# Reading a Binder Interface, One Mutation at a Time

## The target and its site

Our target today is a DUF6854 domain-containing protein from Reyranella; the sequence shown may be one domain of it.

Target sequence: MTVTVVTRWTTPDAAASTAIAKRSKALWMKNGALDVRLNQIFTGPDTGNWLFIVVFADMAAYAKSFSTVSGSPDLQALLAENAKVGAVMHERMLLVGADI

The site we care about combines a helical face, with Met59, Tyr62, Ala63 and Phe66 among its residues, and a strand running through Met89, His90, Glu91, Arg92 and Met93. So a binder here meets greasy surface beside charge.

The binder is a 92-residue minibinder. Nothing in this talk has been made or tested in a laboratory: the structures and the binding outcomes alike are computed.

Starting binder: SQLDPPDVKVDPAKARKYLRFARRLGAKAKLHRNRYGQAWLTWRDSKGRRVSYDLPPSQPEMKPSGVPIDLAQMIISGIPEAAERYRRIKAQ

A model of the two together, with the target as the first chain:
């Protein structure tokens, strides 16, 4: 059962934030992610916000990956760059895959 | 089929530690749990917007502060006075 982490962001500079997200994707893919996507919300009350989406095989894979990455200098640098751009994380949620 | 209980869960003591940390930074945070052993925090930022942060399960603390840096940054970005409070905690 896959586990997906979704973070929702605003940014005043989409080009800079997209470049940072590409580097963040590389970091997570090296650390157990099955897939990483960046989507912009196109409708609804959060239109224009961005979703950074990271997929893991299961809860154990997610827990192992996060314990390594969350304390890493690479993640700290990327978060610092996002803050300098003015990007703001508004939500972090966890999704579990249903069998369909 | 239906959701199976995950084999990796959020430690309740660590969840309370993260709650206290968020409150020390000035977030009026609430801790939520579900029957699958997962936990998350919610609060409102200075503009009244609801913010939600999923707590990662089974996490060795590898940072000098012993707390998730992304949680701290998320609180700081929405609650201006949290930056000074965080600096004071880090200065300890």
């Amino acid at each position: 059962m896959t586990v997906t982490v979704v973070t929702r962001w605003t940014t005043p500079d989409a080009a800079a934030s997209t470049a940072i997200a590409k580097r963040s994707k590389a970091l997570w893919m090296k650390n157990g992610a099955l897939d990483v996507r960046l989507n912009q919300i196109f409708t609804g009350p959060d239109t224009g916000n961005w979703l950074f989406i990271v997929v893991f095989a299961d809860m154990a894979a997610y827990a192992k990956s996060f314990s390594t990455v969350s304390g890493s200098p690479d993640l700290q640098a990327l978060l610092a760059e996002n803050a300098k751009v003015g990007a703001v994380m508004h939500e972090r949620m966890l999704l579990v895959g249903a069998d369909i | 089929s239906q959701l199976d209980p995950p084999d990796v869960k959020v430690d309740p003591a660590k969840a309370r530690k993260y709650l206290r940390f968020a409150r020390r930074l000035g977030a009026k945070a609430k801790l939520h749990r579900n029957r699958y052993g997962q936990a998350w925090l919610t609060w409102r930022d200075s503009k009244g917007r609801r913010v939600s942060y999923d707590l990662p399960p089974s996490q060795p603390e590898m940072k000098p502060s012993g707390v998730p840096i992304d949680l701290a940054q998320m609180i700081i970005s929405g609650i201006p006075e949290a930056a000074e409070r965080y600096r004071r905690i880090k200065a300890q």

Each round changes one or two residues and compares the result with the best design so far, which I call the template. At the outset, the modelling gives no placement of the binder that we can trust.

## The loops and the second helix

Round one is Lys63Leu, in a binder loop. With this mutation in place, the binder plausibly binds the target worse, so the template stays as it is. A charged side chain becomes a greasy one, but neither version has a dependable modelled placement, so the contacts cannot tell us why.

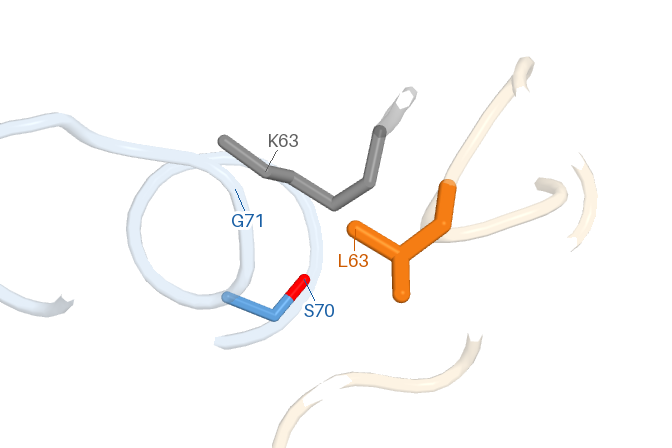
Close-up of Lys63Leu with the old side chain gray, the new one orange and target residues Ser70 and Gly71 blue, the old binder being laid onto the new pose. In every panel, a dashed line is a polar contact in that particular model; the text goes by what most predictions agree on, which may be fewer bonds.

Round two moves to the binder's second helix, with Met74Glu. The predicted affinity of this variant, set against the template, comes out behind, and the mutation is dropped. A flexible, greasy side chain gives way to a negative charge. Again there is no reliable placement before or after, so the cause stays open.

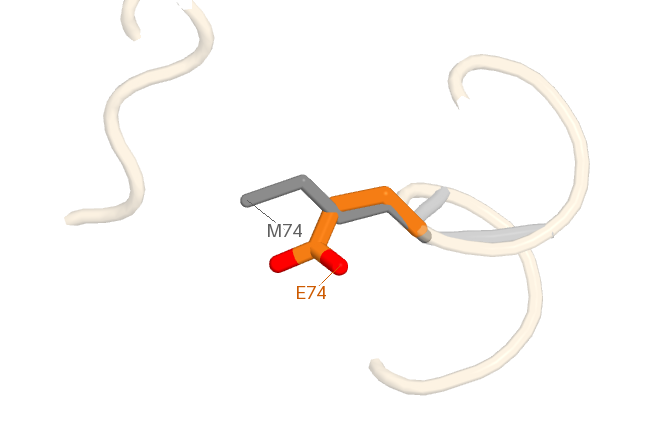
Close-up of Met74Glu, the old binder laid onto the new pose, with no target residue near enough to be drawn.

Round three pairs Leu3Met, in a loop near the start of the binder, with Met74Leu in the second helix. Relative to the template, the pair makes the predicted interaction weaker, and neither mutation is kept. Both swaps exchange one greasy side chain for another. We cannot say which does the harm, and without a trustworthy pose the contacts offer no help.

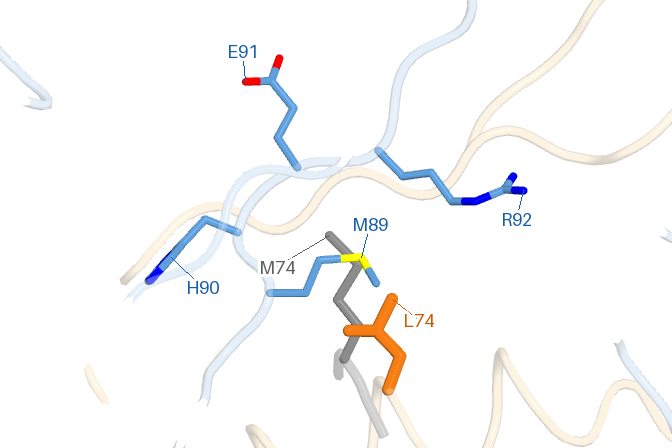
Close-up of Met74Leu with target residues Met89, His90, Glu91 and Arg92.

Round four is Asp7Glu, in the same early loop. This variant is predicted to show stronger binding than the template, so Glu7 is carried forward. The negative charge stays and the side chain grows slightly longer. Yet the new Glu7 has no lasting contact with the target in the model, so its contacts do not explain the gain.

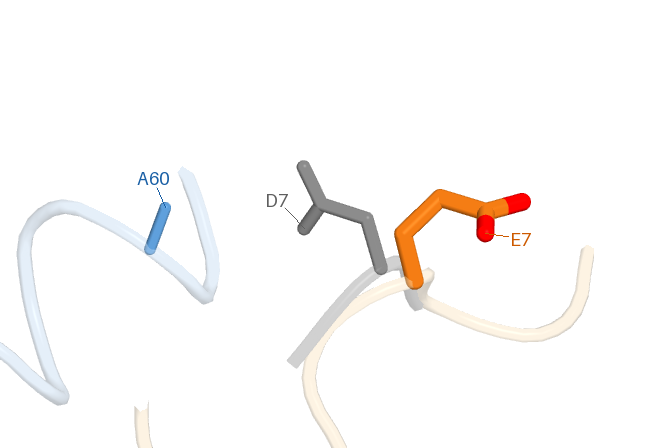
Close-up of Asp7Glu with target residue Ala60.

## The third strand and its surroundings

Round five is Tyr53Asp, in the binder's third strand. Benchmarked against the template, this variant ranks far lower for predicted binding, and Tyr53 stays. In the template, Tyr53 rests against the target's Arg92; with Asp53, the placement is no longer reliable. An acid might be expected to suit an arginine, so perhaps what matters here is the aromatic ring.

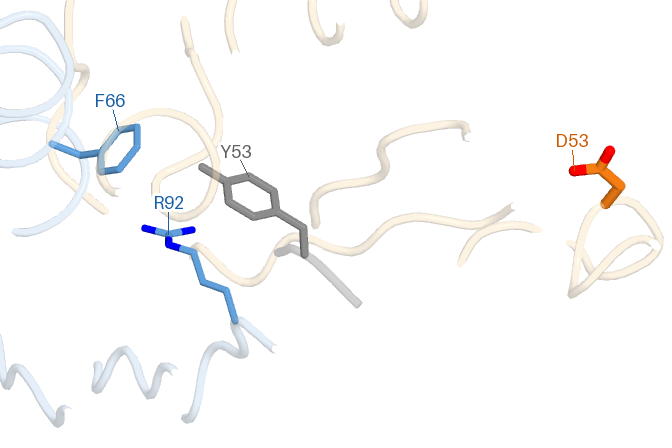
Close-up of Tyr53Asp with target residues Phe66 and Arg92, the variant laid onto the earlier design's pose.

Round six tries Tyr53Gln at the same position. With glutamine in place, the binder plausibly binds the target much worse, and the template again holds. The contact with target Arg92 is no longer dependably modelled. Glutamine is polar and uncharged, but it too lacks a ring, which fits the same inference.

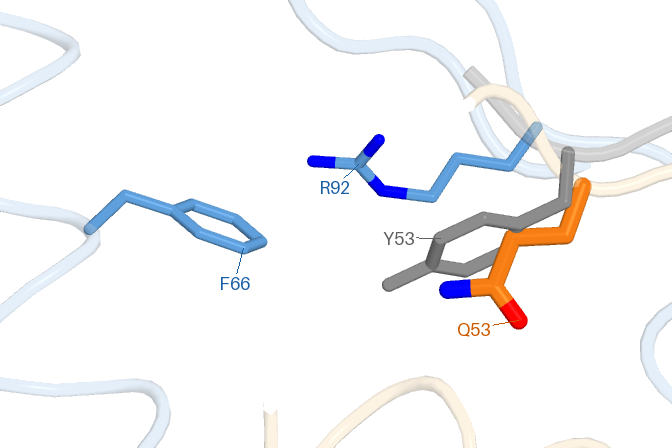
Close-up of Tyr53Gln with target residues Phe66 and Arg92.

Round seven is Gly66Ala, at the second helix. The predicted affinity of this variant, set against the template, comes out ahead, and Ala66 joins Glu7 in the template. Neither glycine nor alanine holds a steady contact with the target, and Met74 even loses its packing against target Glu91. The interface does not explain the gain; alanine generally favors helices more than glycine does, which may help.

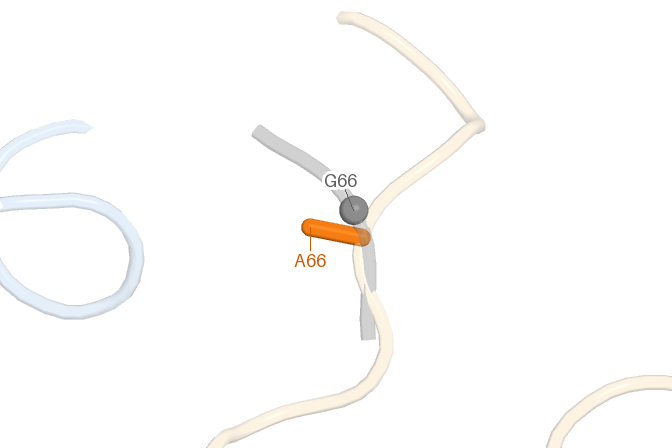
Close-up of Gly66Ala, with no target residue near enough to be drawn.

Round eight combines Asp4Tyr and Ser58Asp, both in loops. Relative to the template, the pair makes the predicted interaction far weaker, and both are set aside. Asp4 only grazes target Met1, and Ser58 has no steady partner. With the variant, the modelled placement becomes unreliable. Those sparse contacts do not account for so large a loss, nor does this round separate the two mutations.

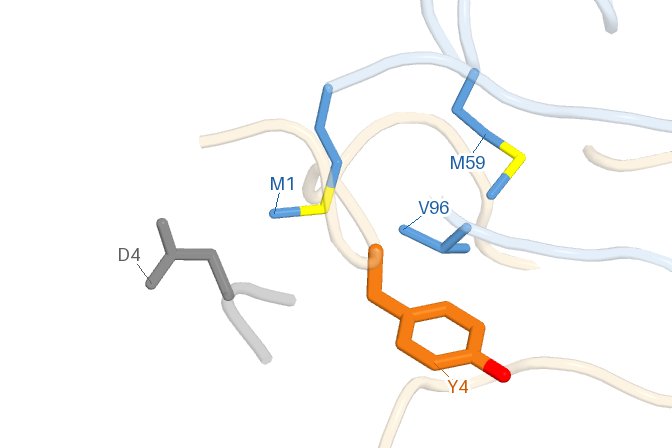
Close-up of Asp4Tyr with target residues Met1, Met59 and Val96, the variant laid onto the earlier design's pose.

Round nine is Pro6Ala, in the early loop. This variant is expected to show weaker binding than the template, so proline remains. Pro6 sits against the target's Met59, while Ala6 has no trusted placement. Alanine is smaller and offers less greasy surface, a plausible reason for the loss.

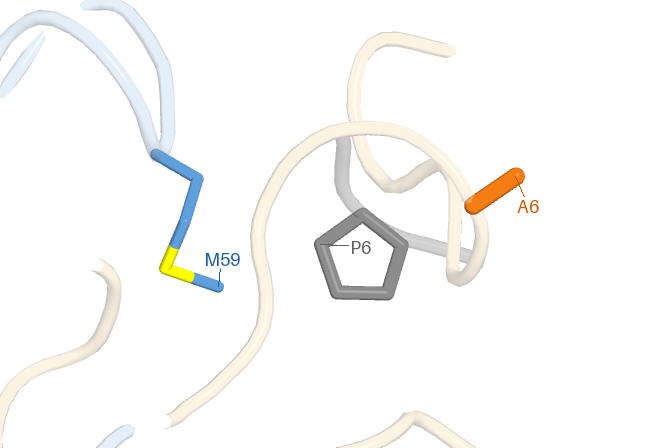
Close-up of Pro6Ala with target residue Met59, the variant laid onto the earlier design's pose.

Round ten is Ser52Lys, in the third strand. Benchmarked against the template, this variant ranks far lower for predicted binding, and serine stays. Ser52 joins target Arg92 through a hydrogen bond between the two backbones. With lysine, that arrangement is no longer modelled with confidence. A larger, charged side chain may be poorly accommodated here.

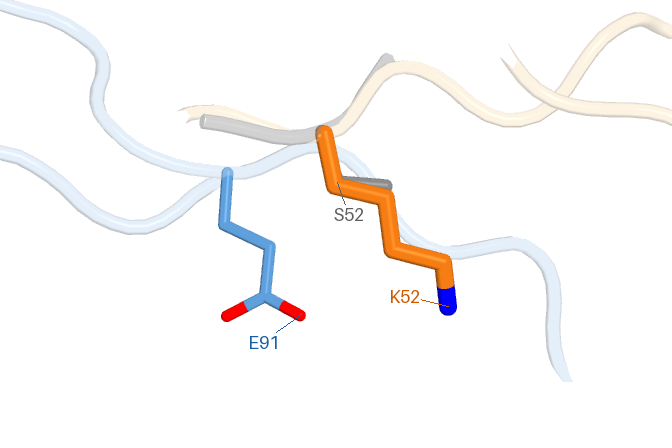
Close-up of Ser52Lys with target residue Glu91.

## The proline-rich loop and its neighbors

Round eleven is Met62Trp, in the loop before the second helix. With tryptophan in place, the binder plausibly binds the target worse, and the methionine is retained. Met62 makes only a glancing contact with target Ser67, and Trp62 has no dependable placement. The bulk of the new ring may be hard to fit, though so slight a contact is thin evidence.

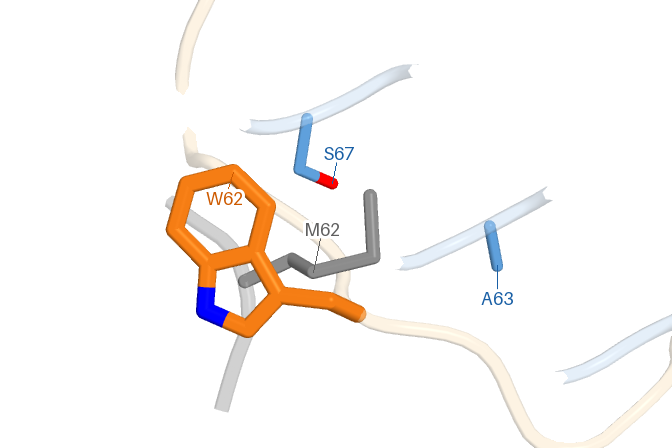
Close-up of Met62Trp with target residues Ala63 and Ser67.

Round twelve pairs Glu7Pro with Ile79Tyr, both in loops. The predicted affinity of this variant, set against the template, comes out behind, and neither mutation is kept. Glu7 lies near target Asp58, a like charge that proline removes, and neither new residue finds a steady partner. Elsewhere, Ser52 gains packing against target Glu91, but Val8, Pro57 and Pro68 lose theirs against target Ala60, Met59 and Phe66. That lost greasy contact may outweigh the relief, though the two mutations cannot be told apart.

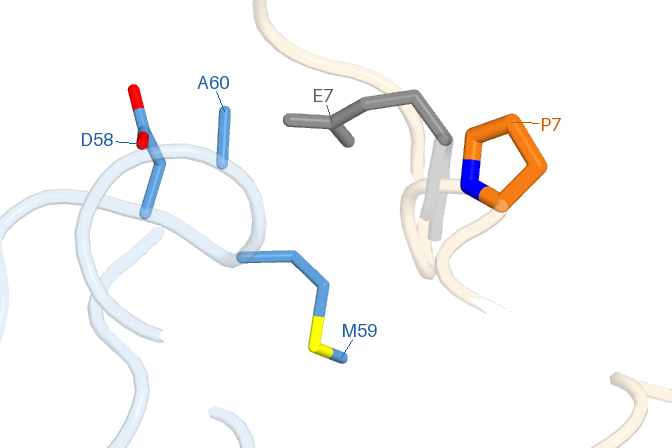
Close-up of Glu7Pro with target residues Asp58, Met59 and Ala60.

Round thirteen is Pro56Trp, in the loop just after the third strand. Relative to the template, it makes the predicted interaction far weaker, so proline stays. Pro56 packs against target Phe66; Trp56 leaves no placement to rely on. Tryptophan is aromatic and greasy, so its much larger size is the likelier problem.

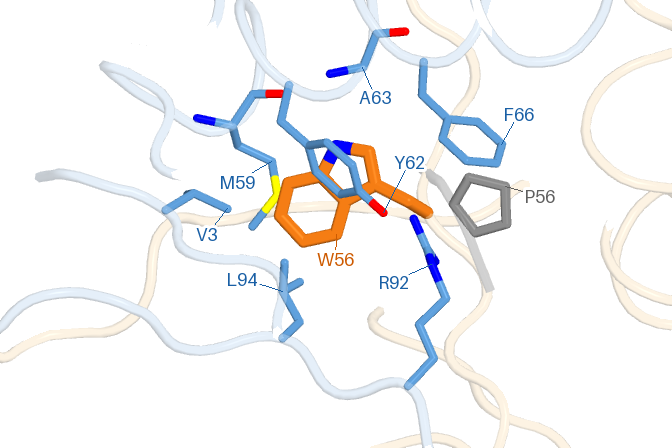
Close-up of Pro56Trp with target residues including Met59, Tyr62, Phe66 and Arg92, the variant laid onto the earlier design's pose.

Round fourteen is Gln73Leu, in the second helix. This variant is predicted to bind on par with the template, so the template does not change. Gln73 just brushes target Ala83, whereas Leu73 packs against target Leu79. The whole pose shifts: Pro6 trades target Met59 for Val96, Arg49 and Ser52 pick up target His90, and Val8 and Tyr53 lose their packing on target Ala60 and Met89. Gains and losses may simply offset one another.

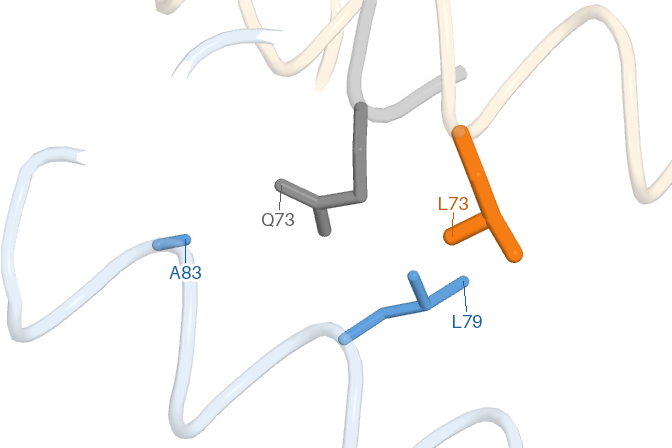
Close-up of Gln73Leu with target residues Leu79 and Ala83.

Round fifteen is Ser58Tyr, in the loop. Benchmarked against the template, this variant ranks far lower for predicted binding, and serine is kept. Ser58 has no steady contact to lose, so the contacts do not explain the result. The far bulkier tyrosine may disturb the loop, but that is only a guess.

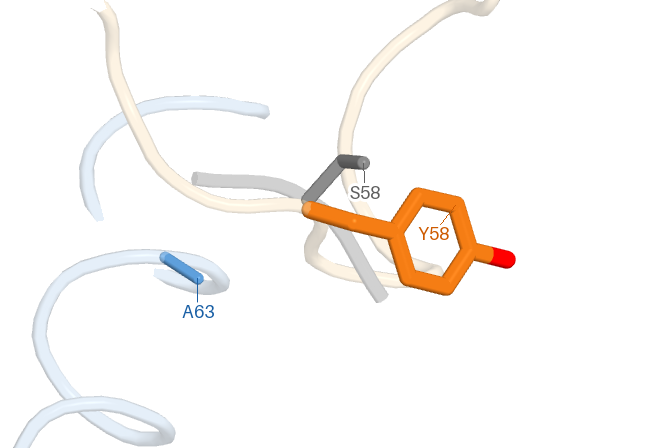
Close-up of Ser58Tyr with target residue Ala63, the variant laid onto the earlier design's pose.

## Back along the strand

Round sixteen is Ser52Asp, returning to the third strand. With aspartate in place, the binder plausibly binds the target much worse, and the template stands. The backbone pairing with target Arg92 is no longer reliably modelled. Lysine and aspartate carry opposite charges, yet both fare badly, so a small, uncharged side chain seems to suit this spot.

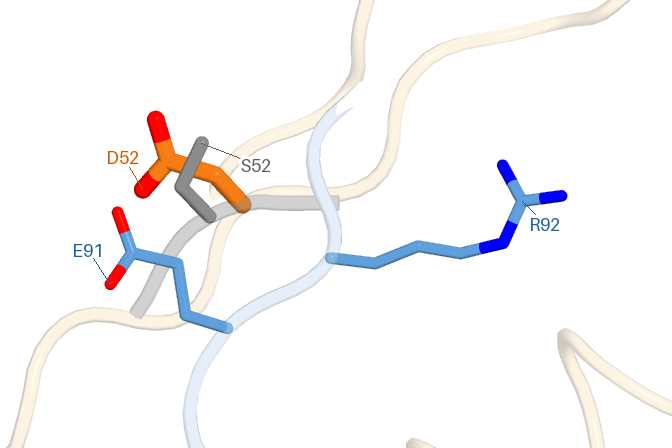
Close-up of Ser52Asp with target residues Glu91 and Arg92.

Round seventeen is Pro56Ala. The predicted affinity of this variant, set against the template, comes out far behind, and Pro56 remains. Its packing against target Phe66 is again lost from any dependable model. Alanine is smaller than proline, just as tryptophan is larger, so the site may want something close to proline's own size.

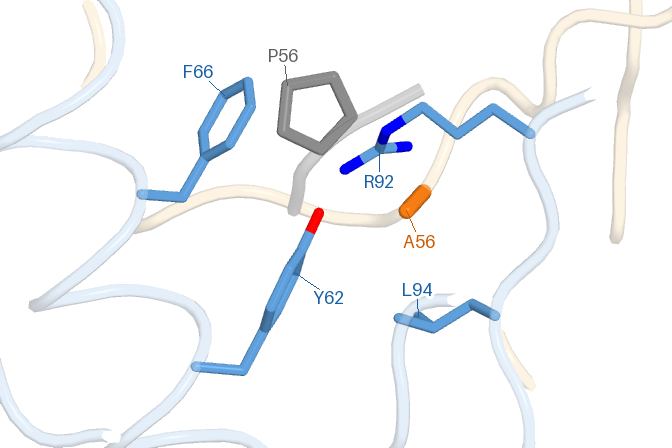
Close-up of Pro56Ala with target residues Tyr62, Phe66, Arg92 and Leu94.

Round eighteen is Asp54Val, at the end of the third strand. Relative to the template, it makes the predicted interaction far weaker, and aspartate stays. Asp54 forms a salt bridge and backbone hydrogen bonding with target Arg92, and packs on target Met93 and Leu94. Valine cannot carry the charge for that salt bridge, a likely part of the loss.

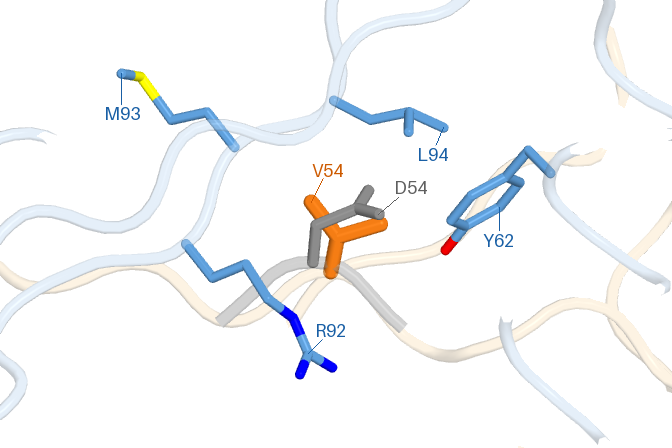
Close-up of Asp54Val with target residues Tyr62, Arg92, Met93 and Leu94.

Round nineteen pairs Arg49Lys, in the third strand, with Pro68Asn, in the second helix. This variant is predicted to show far stronger binding than the template, and both mutations are carried forward. Arg49 only skims target His90 and Pro68 packs on target Phe66; their replacements hold no steady contact. But the pose shifts. Ser52 gains a backbone hydrogen bond with target His90, Asp54's side chain one to the backbone of target Leu94, and Pro56 packs on target Tyr62. Packing by Pro6, Val8 and Tyr53 on target Met59, Ala60 and Met89 is lost. The new hydrogen bonds may help, but the credit cannot be divided between the mutations.

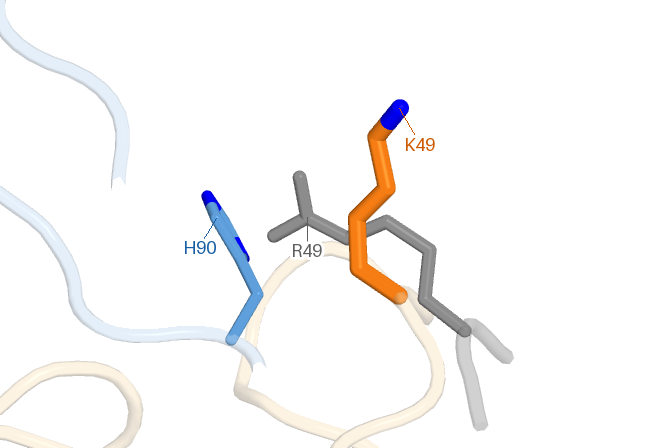
Close-up of Arg49Lys with target residue His90.

## The assembled interface

That last variant is the overall best, predicted to bind far better than the starting design. It carries Asp7Glu, Arg49Lys, Gly66Ala and Pro68Asn, and its modelled interface is now confident.

Final binder: SQLDPPEVKVDPAKARKYLRFARRLGAKAKLHRNRYGQAWLTWRDSKGKRVSYDLPPSQPEMKPSAVNIDLAQMIISGIPEAAERYRRIKAQ

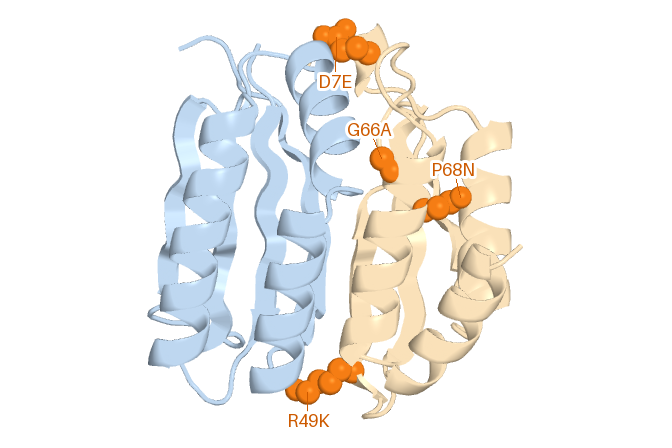
The whole final complex, with the target pale blue, the binder pale orange and the side chains that differ from the start shown as orange spheres.

## What this target wants from a binder

The predictions favor a third strand that pairs with the target's His90 and Arg92. Position 52 wants a small, uncharged side chain, since lysine and aspartate both fail badly in the models. Position 53 wants tyrosine's ring against target Arg92, not a short acid or an amide. Position 54 wants an acid to meet that same arginine, and valine is a poor substitute.

In the following loop, the predictions favor proline at 56, neither trimmed to alanine nor swollen to tryptophan. Serine at 58 is best left alone: tyrosine is costly, and aspartate appears only in a losing pair. Methionine at 62, which in the final model packs on target Tyr62, Ala63 and Phe66, is preferred to tryptophan, and Lys63 to leucine.

Along the second helix, alanine beats glycine at 66. Met74, which finally rests on target Met89, Glu91 and Arg92, should not become glutamate; leucine is doubtful, having been tried only alongside another change. Asp70 forms a salt bridge with target Arg92 in the final model, though no round tests it. Position 73 looks tolerant, with glutamine and leucine predicted about equal.

In the early loop, glutamate is favored over aspartate at 7, where it ends up packing on target Met59. Proline at 6 beat alanine, though its own contact with Met59 is gone from the final pose. Lysine at 49 and asparagine at 68 are best kept together, because only the pair has been tried.